# Binding the rhodanese domain of yeast ubiquitin carboxyl-terminal hydrolase 5

How does a small helical protein cover a surface where hydrophobic strands lie beside charged loops? It has to bury nonpolar side chains while leaving polar groups with either water or a partner. That is the problem posed by our target, the rhodanese domain of ubiquitin carboxyl-terminal hydrolase 5 from Saccharomyces cerevisiae.

Target sequence: HGDALLLIDVRPRSEFVRAHIKCKNIICIDPASFKDSFTDQQIESVSLITSPHSDITFFSNRDKFKFIILYTDTQLHNNFQQRQTRILAKILSQNSVIKPLSGTKILILENGFSNWVKLGGAYQS

Starting minibinder, 75 residues: SLEERRDRAIERAEDVLEKIAPIAGGETPSPPSIAGLVVTASNLIALLQRTDLTDAELRRAIEEAEAFADEVEAN

Folding the sequences together gives this model.
């Protein structure tokens, strides 16, 4: 079960590159790259269009993970990122037209990256 | 043996994930840190499954996983 988790960082890629939660299977989806009407197909075809191949591959295999966990920044002034994170969770759980996720639990790390680091959570560049 | 301890530590971390999974997506309110527990457990399992750790590194990883499981079982 070592590959039970897909972690999705919902921050701008520049912030992801600087630092992100340490995880074997982690990808970045820019919060500005999608909107509430998107399906999982549009996440693949629009949001990930310029992403590294590994991100595209991990996302395309999203149904193989037991958990998908999303996180962003939780500072009070990042309401857009928090809203987009909830929207992405909804897309994956309710608007998945090419890969329904009936066997996969979708969660949000409510206190985000900054709090993960504050509490001593492992991160990488 | 160290290998037996590693295998038991993996099993305990997997048990945490199995206990968490039903409540993570259910109608019952989840504790605030459920997602954090999932990330931590998954990373510990992945670390314990590595084949390139020294004995000292593996021992520390085992102790970390045991402490994690103890903390979760305590509450």
């Amino acid at each position: 079960h070592g590959d039970a988790l897909l972690l999705i960082d919902v921050r701008p890629r520049s912030e992801f590159v600087r630092a992100h939660i340490k995880c074997k299977n982690i990808i970045c989806i820019d919060p500005a790259s999608f909107k509430d009407s998107f399906t999982d197909q549009q996440i693949e075809s629009v949001s990930l269009i310029t992403s590294p191949h590994s991100d595209i591959t991990f996302f395309s295999n999203r149904d193989k993970f037991k958990f998908i966990i999303l996180y962003t920044d939780t500072q009070l002034h990042n309401n857009f990122q928090q809203r987009q994170t909830r929207i992405l969770a909804k897309i994956l759980s309710q608007n998945s037209v090419i890969k329904p996720l009936s066997g996969t639990k979708i969660l949000i790390l409510e206190n985000g990256f900054s709090n993960w680091v504050k509490l001593g959570g492992a991160y990488q560049s | 043996s160290l290998e037996e301890r590693r295998d038991r530590a993996i099993e305990r971390a997997e048990d945490v994930l199995e206990k968490i999974a039903p409540i993570a997506g259910g109608e019952t309110p989840s504790p605030p840190s459920i997602a954090g527990l999932v990330v931590t457990a998954s990373n510990l399992i992945a670390l314990l499954q590595r084949t390139d750790l020294t004995d000292a590194e593996l021992r520390r990883a085992i102790e970390e996983a045991e402490a994690f499981a103890d903390e979760v079982e305590a509450n």

Every structure and every effect on binding described here comes from computation, not experiment.

At the start, binder helix 1 rests on target F67 and L107, while helix 2 covers a patch that includes target L5, I69 and W116. A loop joins the two helices. We compare each design with the working design, meaning the best one so far.

## Design 1: E to G at position 14

The edit under evaluation is E to G at position 14, and the result is predicted to bind far more loosely than the start. Binder E14, in helix 1, has no stable target contact, and the glycine variant cannot be placed reliably on the target. Contacts do not explain this, though glycine may destabilize the helix.

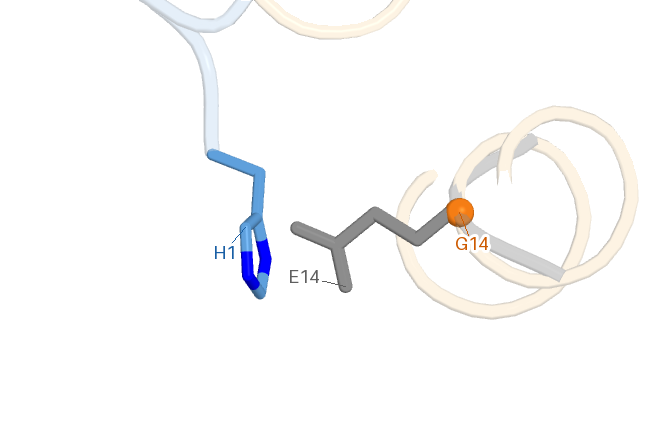
E to G at position 14 near target H1, with the variant overlaid on the earlier pose, the old side chain gray, the new residue orange and the target blue. Only one of the repeated predictions is pictured each time, with dashes for its possible hydrogen bonds; only those that persist from model to model count as bonds in the text.

## Design 2: S to V at position 30

Consider S to V at position 30, which improves predicted binding. Serine at this loop position has no lasting partner. Valine lies against target L107 and forms backbone hydrogen bonds with target I108 and E110. Its branched side chain favors an extended backbone, which plausibly helps the loop pair with the target strand. Helix 2 gives up some packing, but V30 is carried forward.

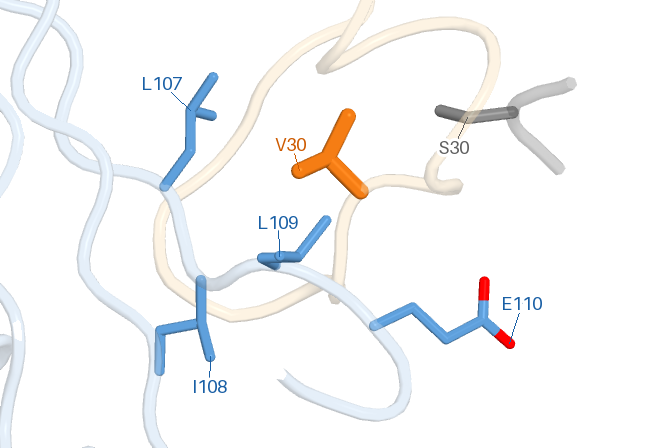
S to V at position 30, with the old binder overlaid on the new pose beside target L107, I108, L109 and E110.

## Design 3: E to Y at position 18

Taken on its own, E to Y at position 18 appears to disfavor binding in the model. Binder E18, in helix 1, forms a salt bridge with target K66, whereas neutral tyrosine finds no consistent partner. The missing charge pair is the likely cost, and E18 stays.

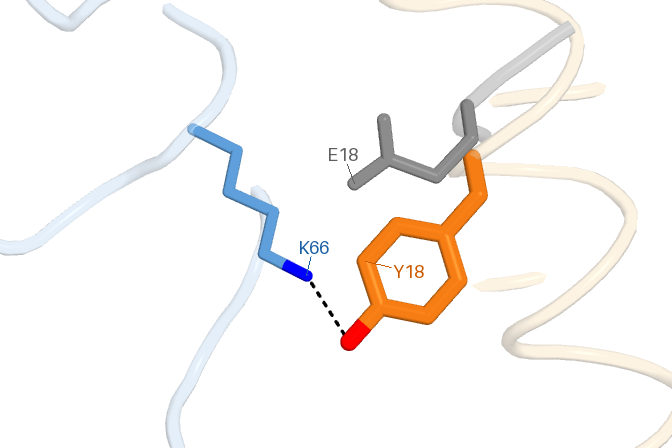
E to Y at position 18, with target K66.

## Design 4: P to T at position 29

In terms of predicted binding, P to T at position 29 is an improvement over the working design. Both loop residues touch target E110, but neighboring binder T28 now gains a backbone hydrogen bond to target I108. Removing the proline ring may let the loop follow the strand more closely. T29 is kept, although binder A21 and Q49 lose contacts.

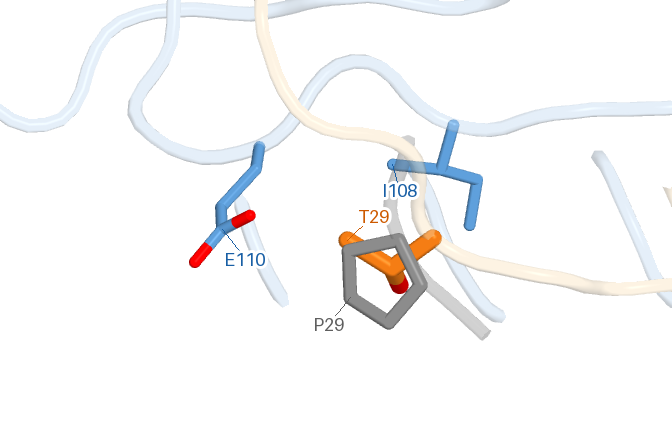
P to T at position 29, with target I108 and E110.

## Design 5: V to R at position 30 and A to F at position 35

A quick look at V to R at position 30 with A to F at position 35: the pair seems to hurt modelled binding badly. Binder V30 holds the loop against the target strand, and A35 in helix 2 grazes target I69, L109 and W116. The variant has no reliable bound arrangement. Buried charge or crowding could be responsible, but we cannot separate the edits. Neither is kept.

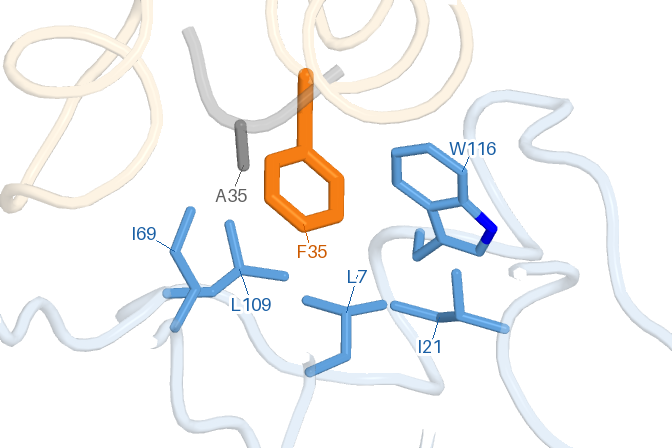
A to F at position 35, with target L7, I21, I69, L109 and W116.

## Design 6: T to S at position 29

For T to S at position 29 against this target, the prediction is essentially no effect. Serine touches target E110 as threonine does, so the methyl group seems dispensable. This fits the idea that losing proline is what matters here. T29 stays.

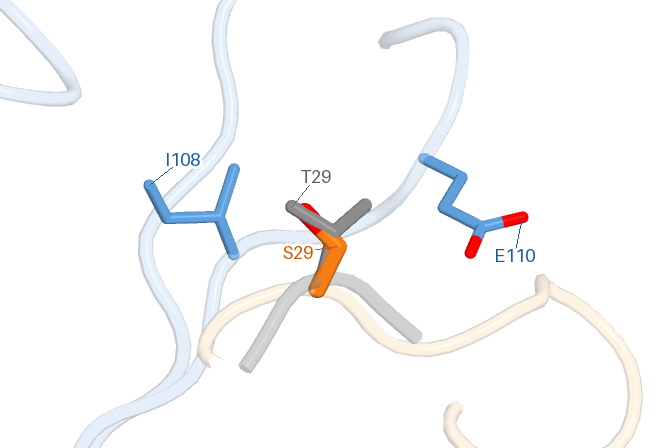
T to S at position 29, with target I108 and E110.

## Design 7: A to L at position 24 and V to F at position 30

Here we evaluate A to L at position 24 with V to F at position 30, and the result is a far looser predicted binder than the working design. Binder L24, in helix 1, retains alanine's contact with target L107. Binder F30 keeps the backbone bonds and also reaches target I69, while binder T29 shifts from target E110 to I108. The contacts do not clearly explain the loss, though two larger residues may crowd target L107. Both edits are dropped.

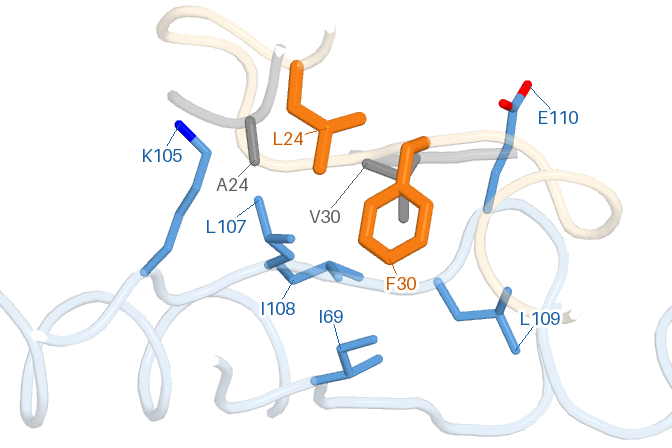
A to L at position 24 and V to F at position 30, with target I69, K105 and L107 through E110.

## Design 8: G to D at position 25 and Q to E at position 49

Consider G to D at position 25 with Q to E at position 49, which together greatly improve computed binding. Both old residues only brush the target. Now binder D25, in the loop, forms a salt bridge with target K105, while binder E49, in helix 2, rests on target H1 and hydrogen-bonds to the backbone of target G2. Binder T29 also gains a hydrogen bond to target E110. Acidic groups plausibly suit this lysine-rich site, though neither edit can be credited alone. Both join the working design.

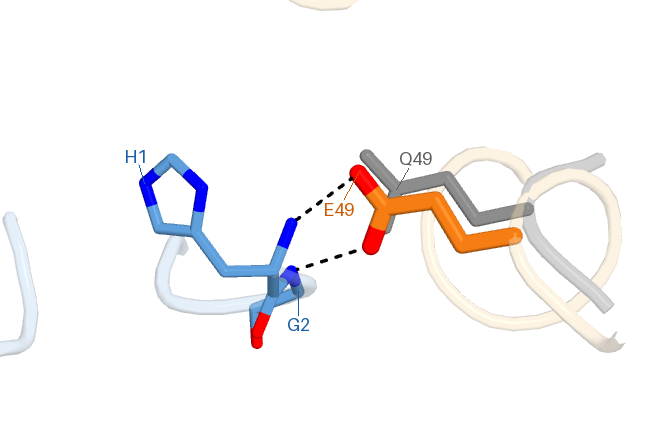
Q to E at position 49, with target H1 and G2.

## Design 9: A to I at position 35

By itself, A to I at position 35 appears to weaken predicted binding. Where alanine skims the surface, isoleucine presses against target I69, L107, L109 and W116. However, binder D25 loses its salt bridge and T29 its hydrogen bond. Extra bulk may displace the loop, so better local packing can cost more than it earns. A35 stays.

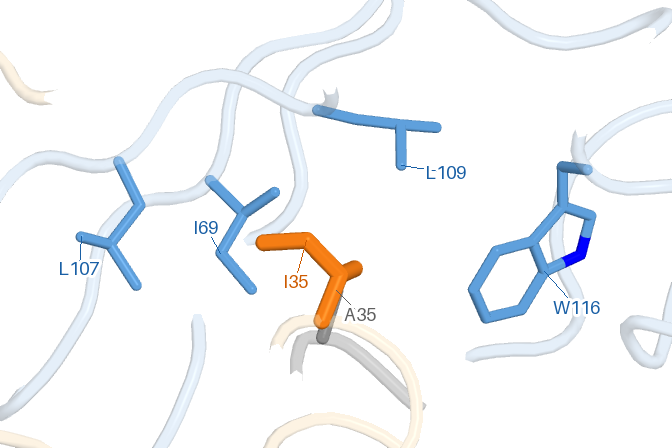
A to I at position 35, with target I69, L107, L109 and W116.

## Design 10: S to T at position 42

For expected binding, S to T at position 42 is neither a clear gain nor a clear loss. Both residues sit against target L5 from helix 2, and the added methyl group finds no new partner. We retain S42.

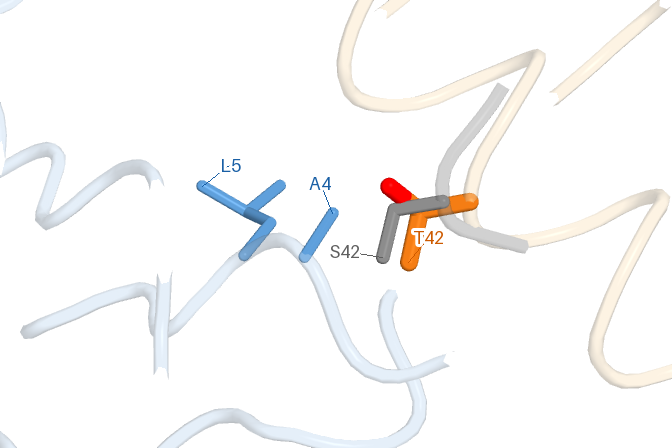
S to T at position 42, with target A4 and L5.

## Design 11: A to T at position 21 and P to K at position 31

A quick look at A to T at position 21 with P to K at position 31: the pair seems neutral for predicted binding. Binder position 21, in helix 1, remains in marginal contact. In the loop, lysine replaces proline's packing against target E110 with a salt bridge, while binder A24 loses target L107. The changes may cancel, or an exposed charge pair may add little. Neither edit is adopted.

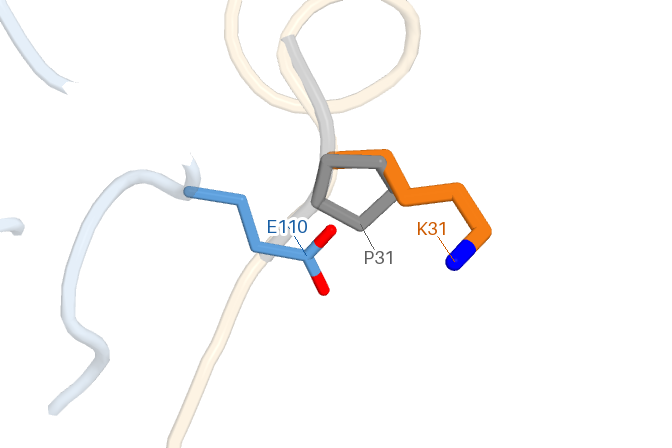
P to K at position 31, with target E110.

## Design 12: P to I at position 32 and G to Y at position 36

For P to I at position 32 with G to Y at position 36, the prediction is strongly unfavorable. In helix 2, binder P32 contacts target L109 and L119, whereas isoleucine contacts target W116 and L119. Tyrosine, like glycine, hardly reaches target W116. Binder T29, V30 and P31 each lose a contact, suggesting that the pair disturbs the adjoining loop. Both edits are discarded.

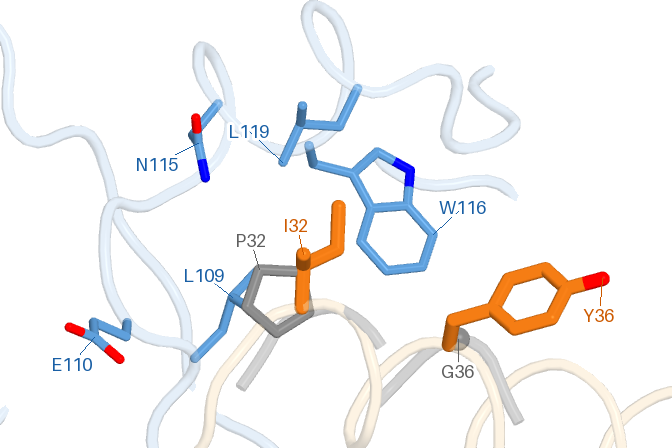
P to I at position 32 and G to Y at position 36, with target L109, E110, N115, W116 and L119.

## Design 13: V to F at position 38

Now V to F at position 38 is evaluated, and the resulting binder is predicted to be looser than the working design. From helix 2, valine fits against target L5, F67 and I69. Phenylalanine loses target L5, and binder L17 and I20 come off target F67. The ring is probably too large for the space the helices share. V38 stays.

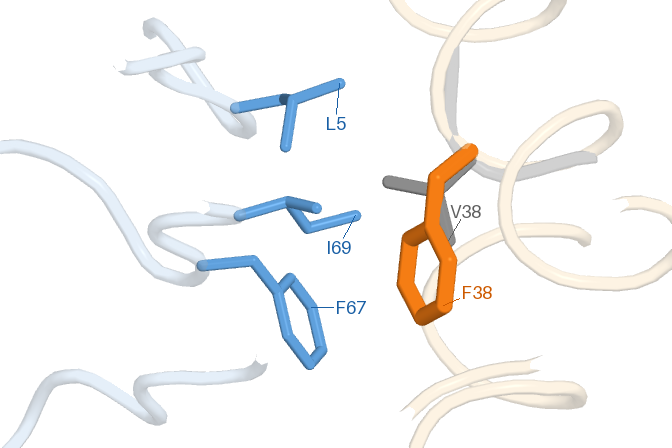
V to F at position 38, with target L5, F67 and I69.

## Design 14: A to Q at position 21 and T to I at position 28

Consider A to Q at position 21 with T to I at position 28, which together sharply worsen modelled binding. Glutamine makes fuller contact than alanine with target F67 and K105. Isoleucine keeps the loop's backbone bond to target I108, adds one to target I106 and touches target L107. Meanwhile, binder A24 loses its packing and T29 its hydrogen bond. The new residues may displace their neighbors, but the responsible edit is unknown. Neither is kept.

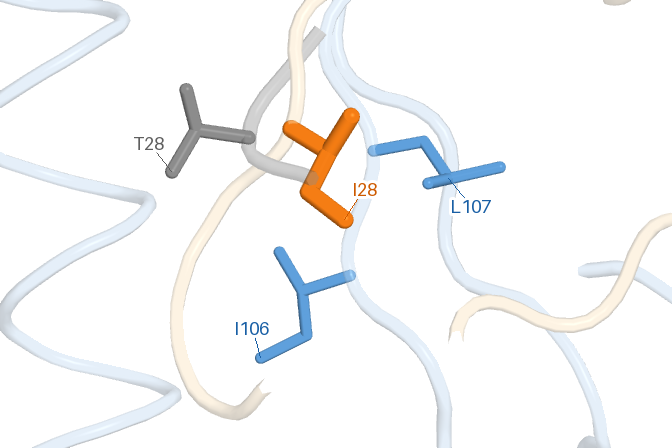
T to I at position 28, with target I106 and L107.

## Design 15: V to Q at position 38

Taken alone, V to Q at position 38 appears to disfavor computed binding strongly. Glutamine only skims the hydrophobic patch that valine occupies. Binder L17 and I20 again lose target F67, and binder D25 loses its salt bridge. Together with the phenylalanine result, this suggests a need for a side chain both compact and nonpolar. We keep V38.

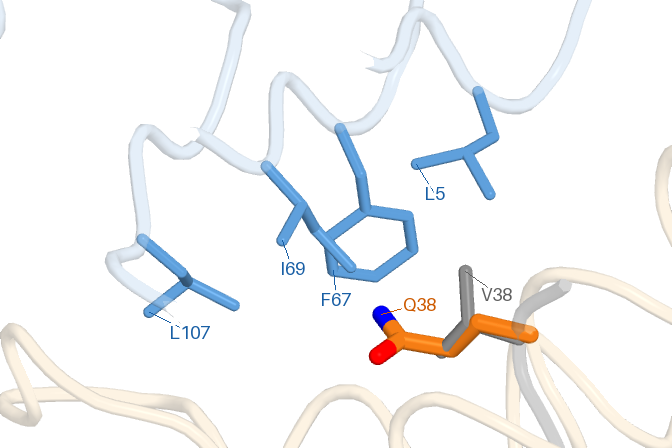
V to Q at position 38, with target L5, F67, I69 and L107.

## Design 16: I to F at position 20

In terms of predicted binding, I to F at position 20 is a step backward. Isoleucine in helix 1 sits against target F67, but phenylalanine scarcely meets it, and binder V38 loses target I69. Shape seems to matter more here than pairing two aromatic rings. I20 stays.

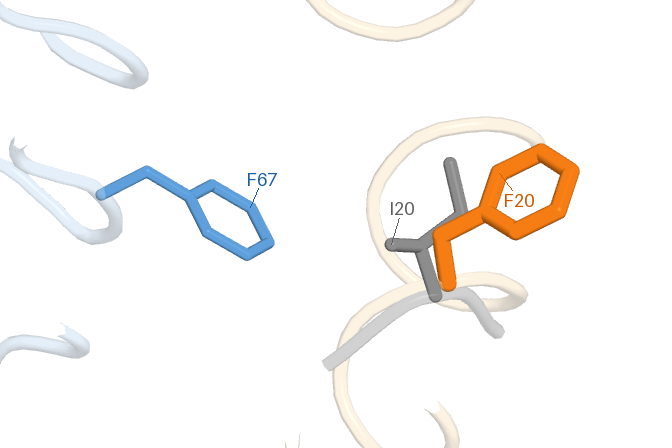
I to F at position 20, with target F67.

## What this target wants from a binder

Design 8 is the best overall, with far better predicted binding than the start and a confidently modelled interface. It differs from the start by carrying D25, T29, V30 and E49.

Final sequence: SLEERRDRAIERAEDVLEKIAPIADGETTVPPSIAGLVVTASNLIALLERTDLTDAELRRAIEEAEAFADEVEAN

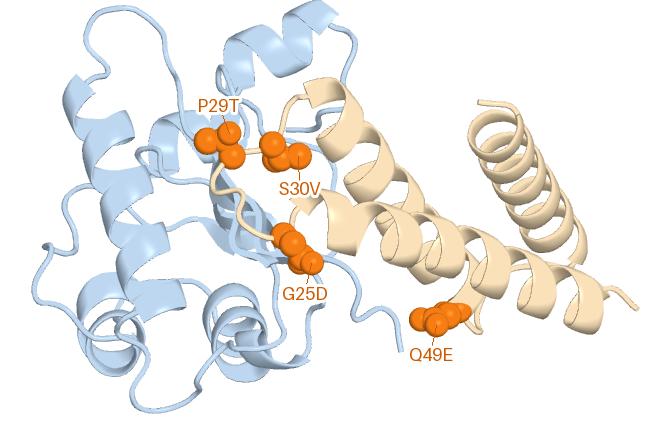
The whole final complex, with the target pale blue, the binder pale orange and side chains that differ from the start as orange spheres.

The predictions favor a binder loop that pairs its backbone with target I108 and E110 through positions 28 and 30, with valine at 30 and threonine or serine at 29. They also favor an aliphatic center: binder L17, I20 and V38 surround target F67, V39 meets target L5 and W116, and P32 covers target L109 and L119.

At the rim, the models favor acidic binder residues: E18 opposite target K66 and, tested only together, D25 opposite target K105 and E49 beside target H1 and G2.

They argue against glycine at binder position 14, tyrosine at 18, phenylalanine at 20 or 38, glutamine at 38 and added bulk at 35. The paired enlargements at 24 and 30, 32 and 36, and 21 and 28 also fare poorly. On this surface, the predictions generally favor side chains that fit without costing their neighbors an existing contact.